Engineer: The target is a DUF6165 family protein from Alphaproteobacteria.

Target sequence: MRLKIDVSPGEVIDKLVILSIKAAHIDAADKLAHVRREMAALEEVVGPVVRGHDALPPLIAELREINQALWDIEDALRVHEGKADFGPDFVARARLVYQTNDRRAAVKAKINDLLGSDIAEQKAYSV

Starting nanobody, numbered sequentially along the chain: QVKLEESGGGLVQAGGSLRLSCAASERLFRSSVFAWFRQAPGAEREFVAVIRWNGASTYYADSVKGRFTISRDNAKVTVYLQMNNLKREDTAVYFCAVQLLFFGLFGESYVDYWGQGTQVTVSS

This is the structural model for those sequences.
């Protein structure tokens, strides 16, 4: 059984972008096949919307860069964690997570505004 | 870093054939949509062909349909463009390109990574 909910287009596009980054890091063929199927399903939903709005591709590219940066920062933090290395570099990278997530939220909001969405993502994290 | 390496370009007579190759990292190869674009002198870069990661979904520009075949080889981690019955208007620099997401669109604004390009020159 699959559940269906109303989500903003910015949220769907963000999920697609995250899946594309995840797919690049999966070695197991069966896990990669699952991610690819999910991506294909979301691409089918998002495709007509992207084809209708020429301003959307640059925003998707920006969101991709931001999510790639988050992926890289979190990888670096896991290395620090494994060494119990919590010095200035760890603190600087941890602060980048919040700053980069603010940028991500801003781009998702631009996507939603471009597409006239009534549903906007609210950040789950307090300030 | 993302690196796309094209090879197989060169000089060929009209009616002849060439096969272009594009090598990428295994992770990028397994997760991405690969495309070929070309740029003739003084022209804008144009779409040629695309293949999705599953290998079953291919699309071609009308100008090359029936003459060019895009394919992938998982064992060699390589995407190919087989170009048959070449014409003088096929003369261009050919670029391997990666799209991380595919929305059924065939423009350079949807490309995330570009190769260096390989020259194809069709004579006579």
């Amino acid at each position: 059984m699959r559940l269906k909910i109303d989500v903003s287009p910015g949220e769907v596009i963000d999920k697609l972008v995250i899946l594309s980054i995840k797919a690049a890091h999966i070695d197991a063929a069966d896990k990669l096949a699952h991610v690819r199927r999910e991506m294909a399903a979301l691409e089918e939903v998002v495709g007509p919307v992207v084809r209708g709005h020429d301003a959307l591709p640059p925003l998707i590219a920006e969101l991709r860069e931001i999510n790639q940066a988050l992926w890289d920062i979190e990888d670096a933090l896991r290395v620090h964690e494994g060494k119990a290395d919590f010095g200035p570099d760890f603190v600087a990278r941890a602060r980048l997570v919040y700053q980069t997530n603010d940028r991500r939220a801003a781009v998702k909001a631009k996507i939603n505004d471009l597409l006239g969405s009534d549903i906007a993502e609210q950040k789950a994290y307090s300030v | 870093q993302v690196k796309l390496e094209e090879s197989g370009g060169g000089l060929v007579q009209a009616g002849g054939s060439l096969r272009l190759s594009c090598a990428a990292s295994e992770r990028l190869f397994r997760s991405s949509v690969f495309a070929w674009f070309r740029q003739a002198p003084g022209a804008e870069r144009e779409f040629v062909a695309v293949i999705r990661w599953n290998g079953a979904s291919t699309y071609y520009a009308d100008s090359v349909k029936g003459r060019f075949t895009i394919s992938r080889d998982n064992a060699k981690v390589t995407v190919y463009l087989q170009m048959n019955n070449l014409k003088r208007e096929d003369t261009a620099v050919y670029f391997c390109a990666v799209q991380l997401l595919f929305f059924g669109l065939f423009g350079e604004s949807y490309v995330d990574y570009w190769g260096q390009g390989t020259q194809v020159t069709v004579s006579s």

Analyst: The structures and outcomes here come from computed predictions, not measurements.

Engineer: What does the binder swap F102H in CDR3 do?

Analyst: It is expected to hurt. The ring becomes smaller and more polar, but neither version docks reliably, so no contact explains the loss. The start remains the working design.

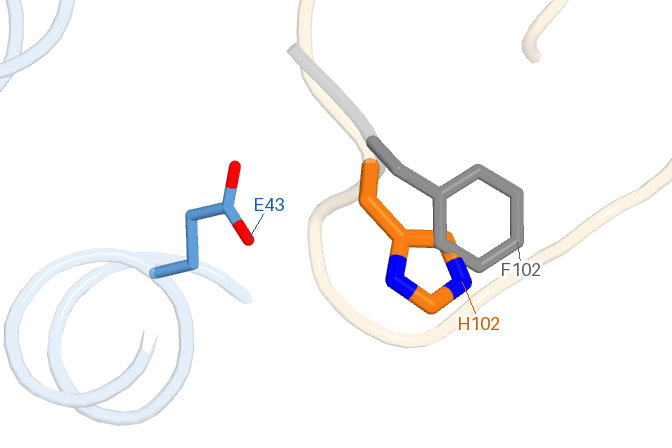
F102H near target Glu43, with the old side chain gray, the new one orange and target residues blue. In every panel, a dashed line is a polar contact in that particular model; only those that persist from model to model count as bonds in the text.

Engineer: And F103Y, next door?

Analyst: That is predicted to weaken binding. Tyrosine adds a hydroxyl to the ring, and the binder's placement stays uncertain.

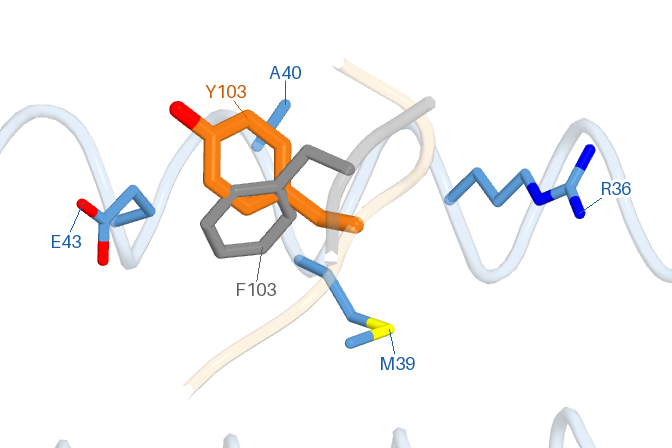
F103Y with target Arg36, Met39, Ala40 and Glu43, the old binder overlaid on the new pose.

Engineer: How about W53Q/L105E/Y113E?

Analyst: The modelled interaction gets weaker. Aromatic and aliphatic side chains in CDR2 and CDR3 become polar or acidic, but with no dependable structure, the cause is unclear.

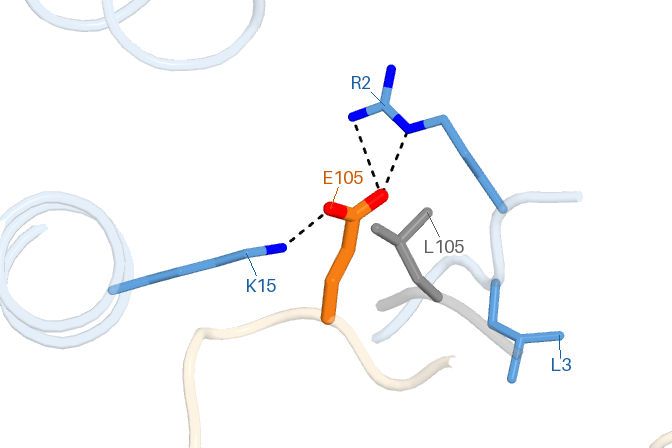
L105E with target Arg2, Leu3 and Lys15, the old binder overlaid on the new pose.

Engineer: What comes of R27G/G104N?

Analyst: This step is predicted to diminish binding. CDR1 trades a charge for a flexible glycine while CDR3 loses a glycine, and the binder still finds no definite site.

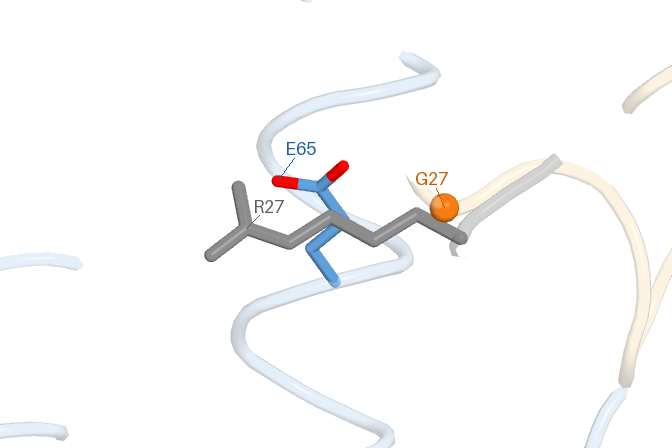
R27G with target Glu65, the old binder overlaid on the new pose.

Engineer: And R27L/R30S/S109A?

Analyst: It is expected to be a weaker binder. Both CDR1 arginines and a CDR3 hydroxyl go, and the docking remains unresolved. The working design is still the start.

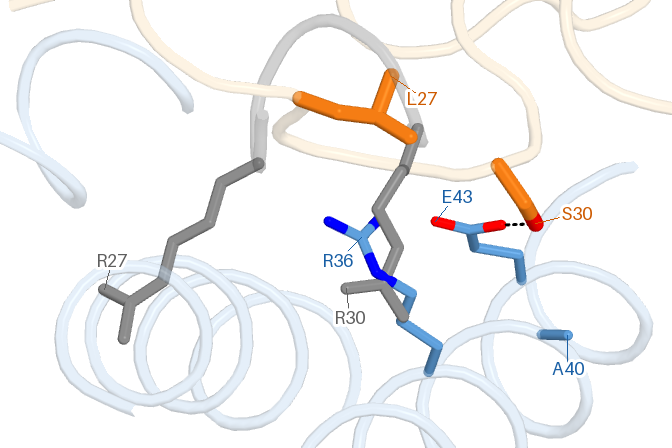
R27L/R30S with target Arg36, Ala40 and Glu43, the old binder overlaid on the new pose.

Engineer: What about L101I/F103L in CDR3?

Analyst: The pair is predicted to strengthen binding and carries forward. A well-defined complex now appears: binder Ile101 rests against target Leu16, Val17 and Glu43, and binder Leu103 against target Val50. These aliphatic shapes may fit the largely hydrophobic helical patch better, though neither swap can take the credit alone.

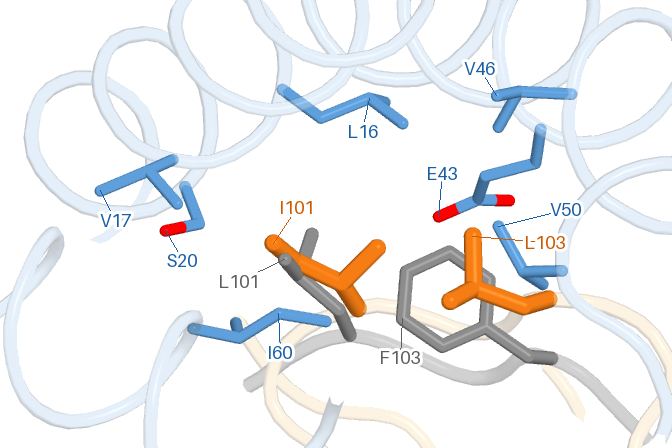
L101I/F103L with target Leu16, Val17, Glu43, Val50 and nearby residues.

Engineer: How does R52I in CDR2 fare?

Analyst: It is expected to help, and joins the working design. Binder Arg52 lies against target Ala40 and forms a salt bridge with target Glu43, whereas isoleucine makes no lasting contact. Elsewhere, binder Ser31 gains contact with target Leu32. Perhaps removing the long arginine lets the loops settle, outweighing the lost bridge.

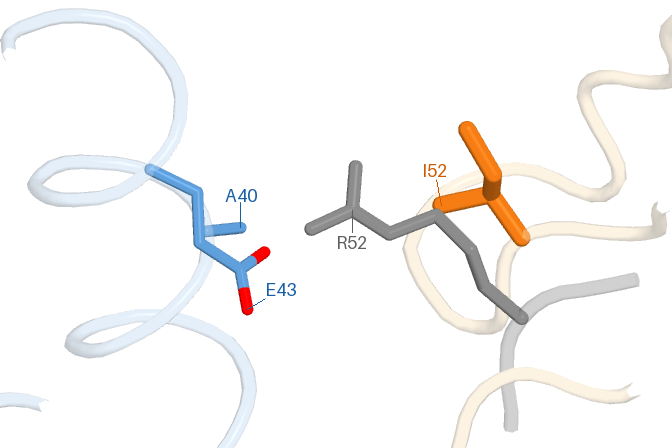
R52I with target Ala40 and Glu43.

Engineer: What does L105E do alone?

Analyst: The modelled interaction gets much weaker. Binder Leu105 in CDR3 leans on target Arg51. Glutamate might seem a natural partner for arginine, yet the variant no longer docks reliably, so an opposite charge is apparently not enough.

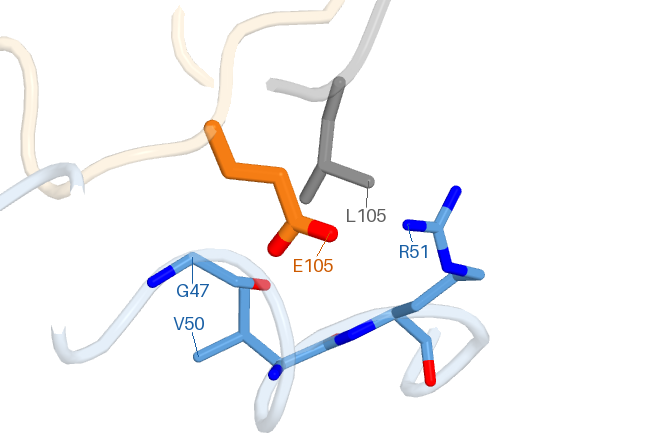
L105E with target Gly47, Val50 and Arg51, the variant overlaid on the earlier pose.

Engineer: And F102Y/L105E?

Analyst: It is expected to hurt badly. In the working design, binder Phe102 hydrogen-bonds through its backbone to target Glu43, and binder Leu105 meets target Arg51. With the added hydroxyl and charge, neither contact can be traced with confidence.

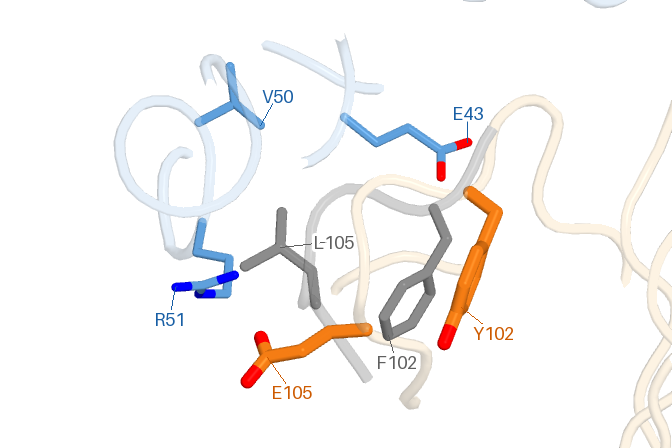
F102Y/L105E with target Glu43, Val50 and Arg51.

Engineer: What about S32N/L105E?

Analyst: This is predicted to diminish binding sharply. Binder Ser32 in CDR1 has no stable partner to lose, but the leucine against target Arg51 is replaced, and the placement becomes uncertain, as with L105E alone.

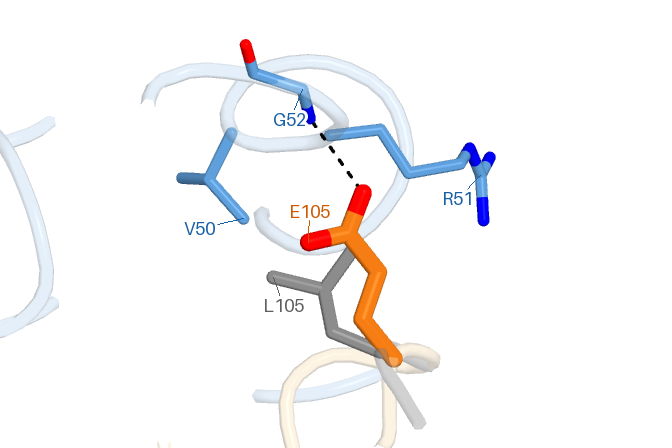
L105E with target Val50, Arg51 and Gly52.

Engineer: What happens with S31D in CDR1?

Analyst: It is expected to be a far weaker binder. Binder Ser31 touches target Leu32, while the aspartate variant has no settled position. A charge may be costly beside that hydrophobic side chain.

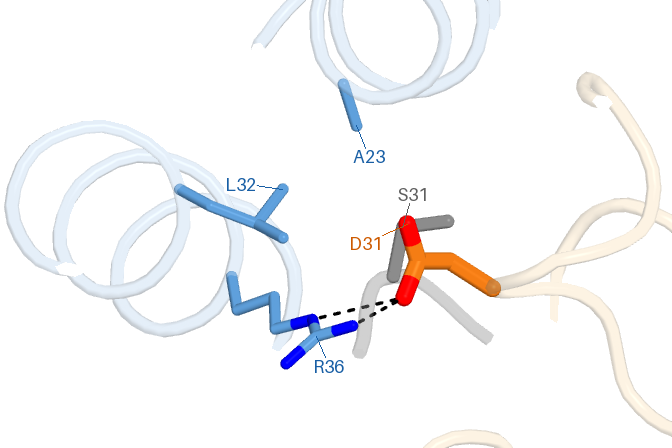
S31D with target Ala23, Leu32 and Arg36.

Engineer: And W53F/F102N/S109A?

Analyst: This step is predicted to weaken binding greatly, although the contacts don't show why. Binder Phe53 keeps tryptophan's contact with target Arg36 and adds target Leu32. Binder Asn102 retains the backbone bond to target Glu43, and binder Ala109 still touches target Pro57. Lost aromatic bulk could matter, but no swap is isolated.

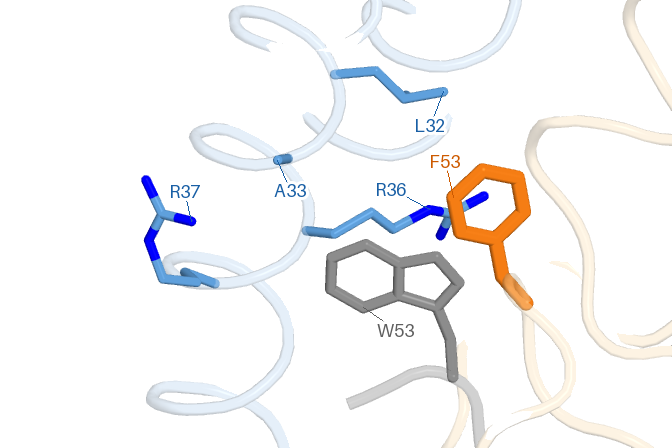
W53F with target Leu32, Ala33, Arg36 and Arg37.

Engineer: How about E108D in CDR3?

Analyst: Predicted binding is about the same, so the working design keeps Glu108. Neither acid engages the target steadily, which may be why shortening it matters little, though binder Ser31 loses contact with target Leu32.

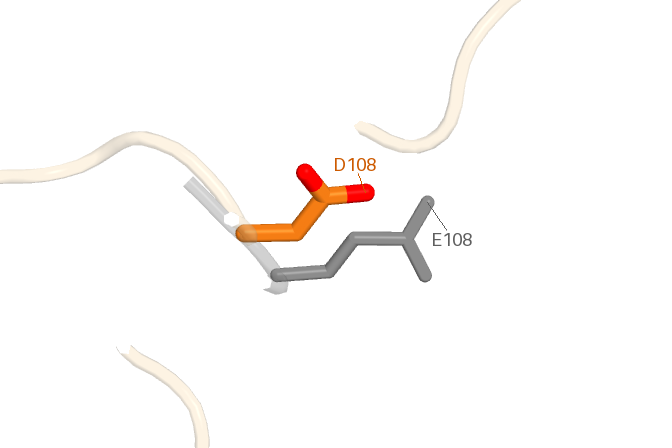
E108D, with no target residue close enough to draw.

Engineer: What does S32N/F102Y give?

Analyst: The modelled interaction gets far weaker. Binder Ser32 has no regular contact and binder Phe102 bonds to target Glu43 through its backbone, yet the variant loses its defined docking. Both side chains grow, so crowding at either is possible.

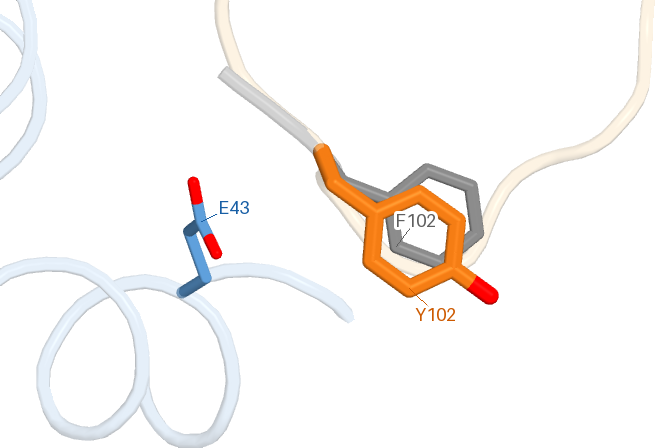
F102Y with target Glu43.

Engineer: And R27K/L105E?

Analyst: That is expected to hurt severely. Binder Arg27 lies against target Ala24, hydrogen-bonds to its backbone and forms a salt bridge with target Asp27. Lysine preserves the charge, but with the leucine against target Arg51 also replaced, no trustworthy arrangement emerges.

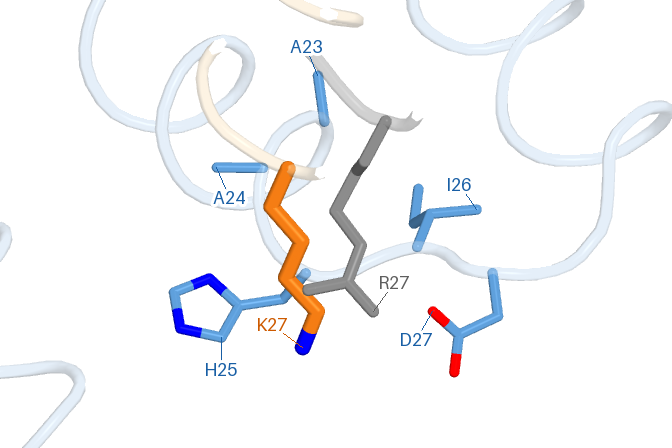
R27K with target Ala23 through Asp27.

Engineer: What about R30L/L105S/S109T?

Analyst: It is predicted to diminish binding greatly. Binder Arg30, Leu105 and Ser109 touch target Leu32, Arg51 and Pro57 respectively, and the variant cannot be placed reliably. Disturbing CDR1 and CDR3 together may be too much. The working design still carries just R52I/L101I/F103L.

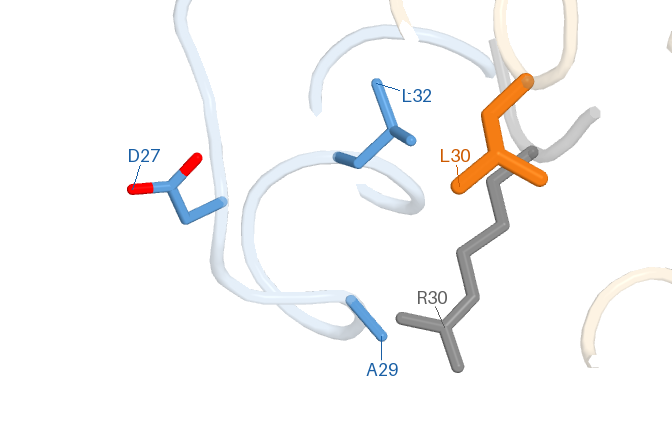
R30L with target Asp27, Ala29 and Leu32.

Engineer: How does R27K/V33S/L105E fare?

Analyst: It is predicted to boost binding greatly, and all three swaps carry forward. Binder Lys27 keeps the hydrogen bond to target Ala24 and the bridge to target Asp27, though not arginine's packing. Binder Glu105 rests on target Arg51 as leucine does, without a salt bridge. In CDR1, binder Val33 only grazes target Arg36, and serine there has no steady partner. Binder Trp53 gains target Ala40, while binder Ser31 leaves target Leu32.

Only V33S separates this step from R27K/L105E, so it makes the difference in that background. Its contacts don't explain why, but a smaller, polar side chain may let the neighbouring loops seat better.

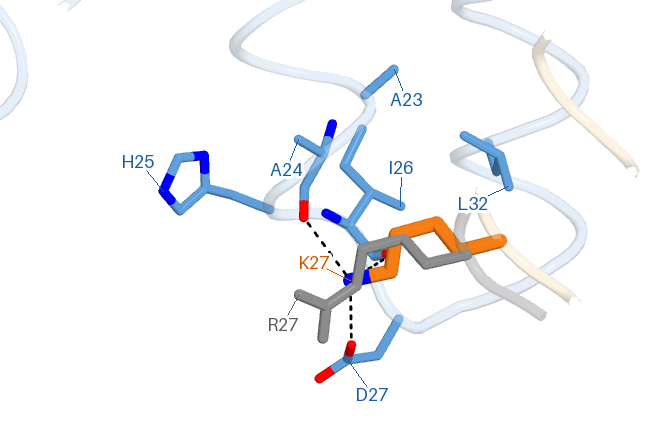
R27K with target Ala23 through Asp27, and Leu32.

Engineer: And S31V/S32D/L100P?

Analyst: It is expected to be a much weaker binder, so the working design stands. The backbone hydrogen bond from binder Ser31 to target Arg36 disappears, as does binder Ser32's faint contact with that arginine. Binder Leu100 in CDR3 brushes target Ser20, Arg36, Met39, Glu43 and Arg64, whereas proline sits against Arg64 alone. Loosening the hold on target Arg36 or constraining CDR3 could be responsible.

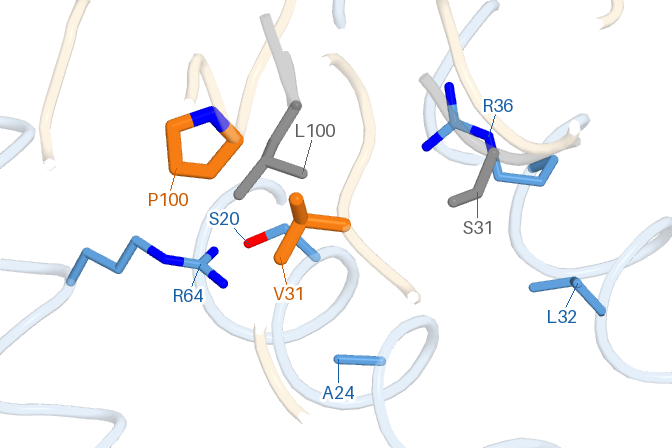
S31V/L100P with target Ser20, Ala24, Leu32, Arg36 and Arg64.

Engineer: Which design is best overall?

Analyst: The one carrying R27K/V33S/R52I/L101I/F103L/L105E, which has a confidently modelled interface and is expected to be a far stronger binder than the start.

Final sequence: QVKLEESGGGLVQAGGSLRLSCAASEKLFRSSSFAWFRQAPGAEREFVAVIIWNGASTYYADSVKGRFTISRDNAKVTVYLQMNNLKREDTAVYFCAVQLIFLGEFGESYVDYWGQGTQVTVSS

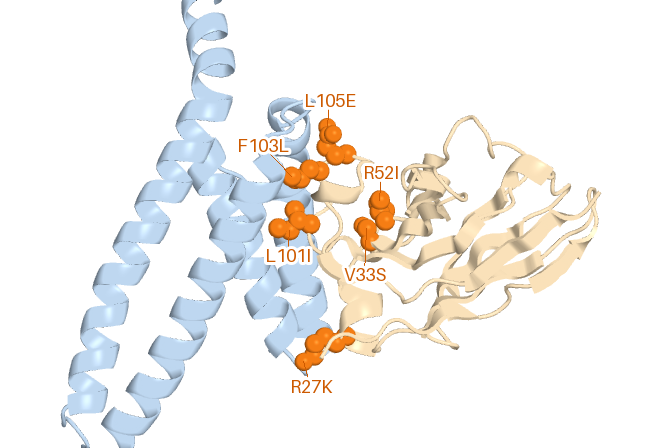
The final complex, with the target pale blue, the binder pale orange and side chains that differ from the start as orange spheres.

Engineer: So what does this target want from a binder?

Analyst: In CDR3, the predictions favor aliphatic side chains against the helices: binder Ile101 on target Leu16, Val17, Ser20 and Glu43, and binder Leu103 on target Glu43 and Val50. Between them, binder Phe102 bonds through its backbone to target Glu43. Binder Glu105 meets target Arg51, and binder Ser109 and Tyr110 cover target Pro57.

In CDR1, they favor a positive residue at 27 for target Asp27 and the Ala24 backbone, binder Arg30 against target Ala29 and Leu32, and a small, neutral binder Ser31 whose backbone reaches target Arg36. In CDR2, the binder's aromatic Trp53 spans target Arg36 and Ala40. Binder Ser33 and Ile52 are favored too, presumably for indirect effects.

The predictions disfavor aspartate at binder position 31, and every variant replacing binder Phe102 fares worse. Proline at 100 is suspect, though it appears only alongside other swaps. Glutamate at 105 is part of a predicted gain only with Ser33, so it should not be added on charge pairing alone.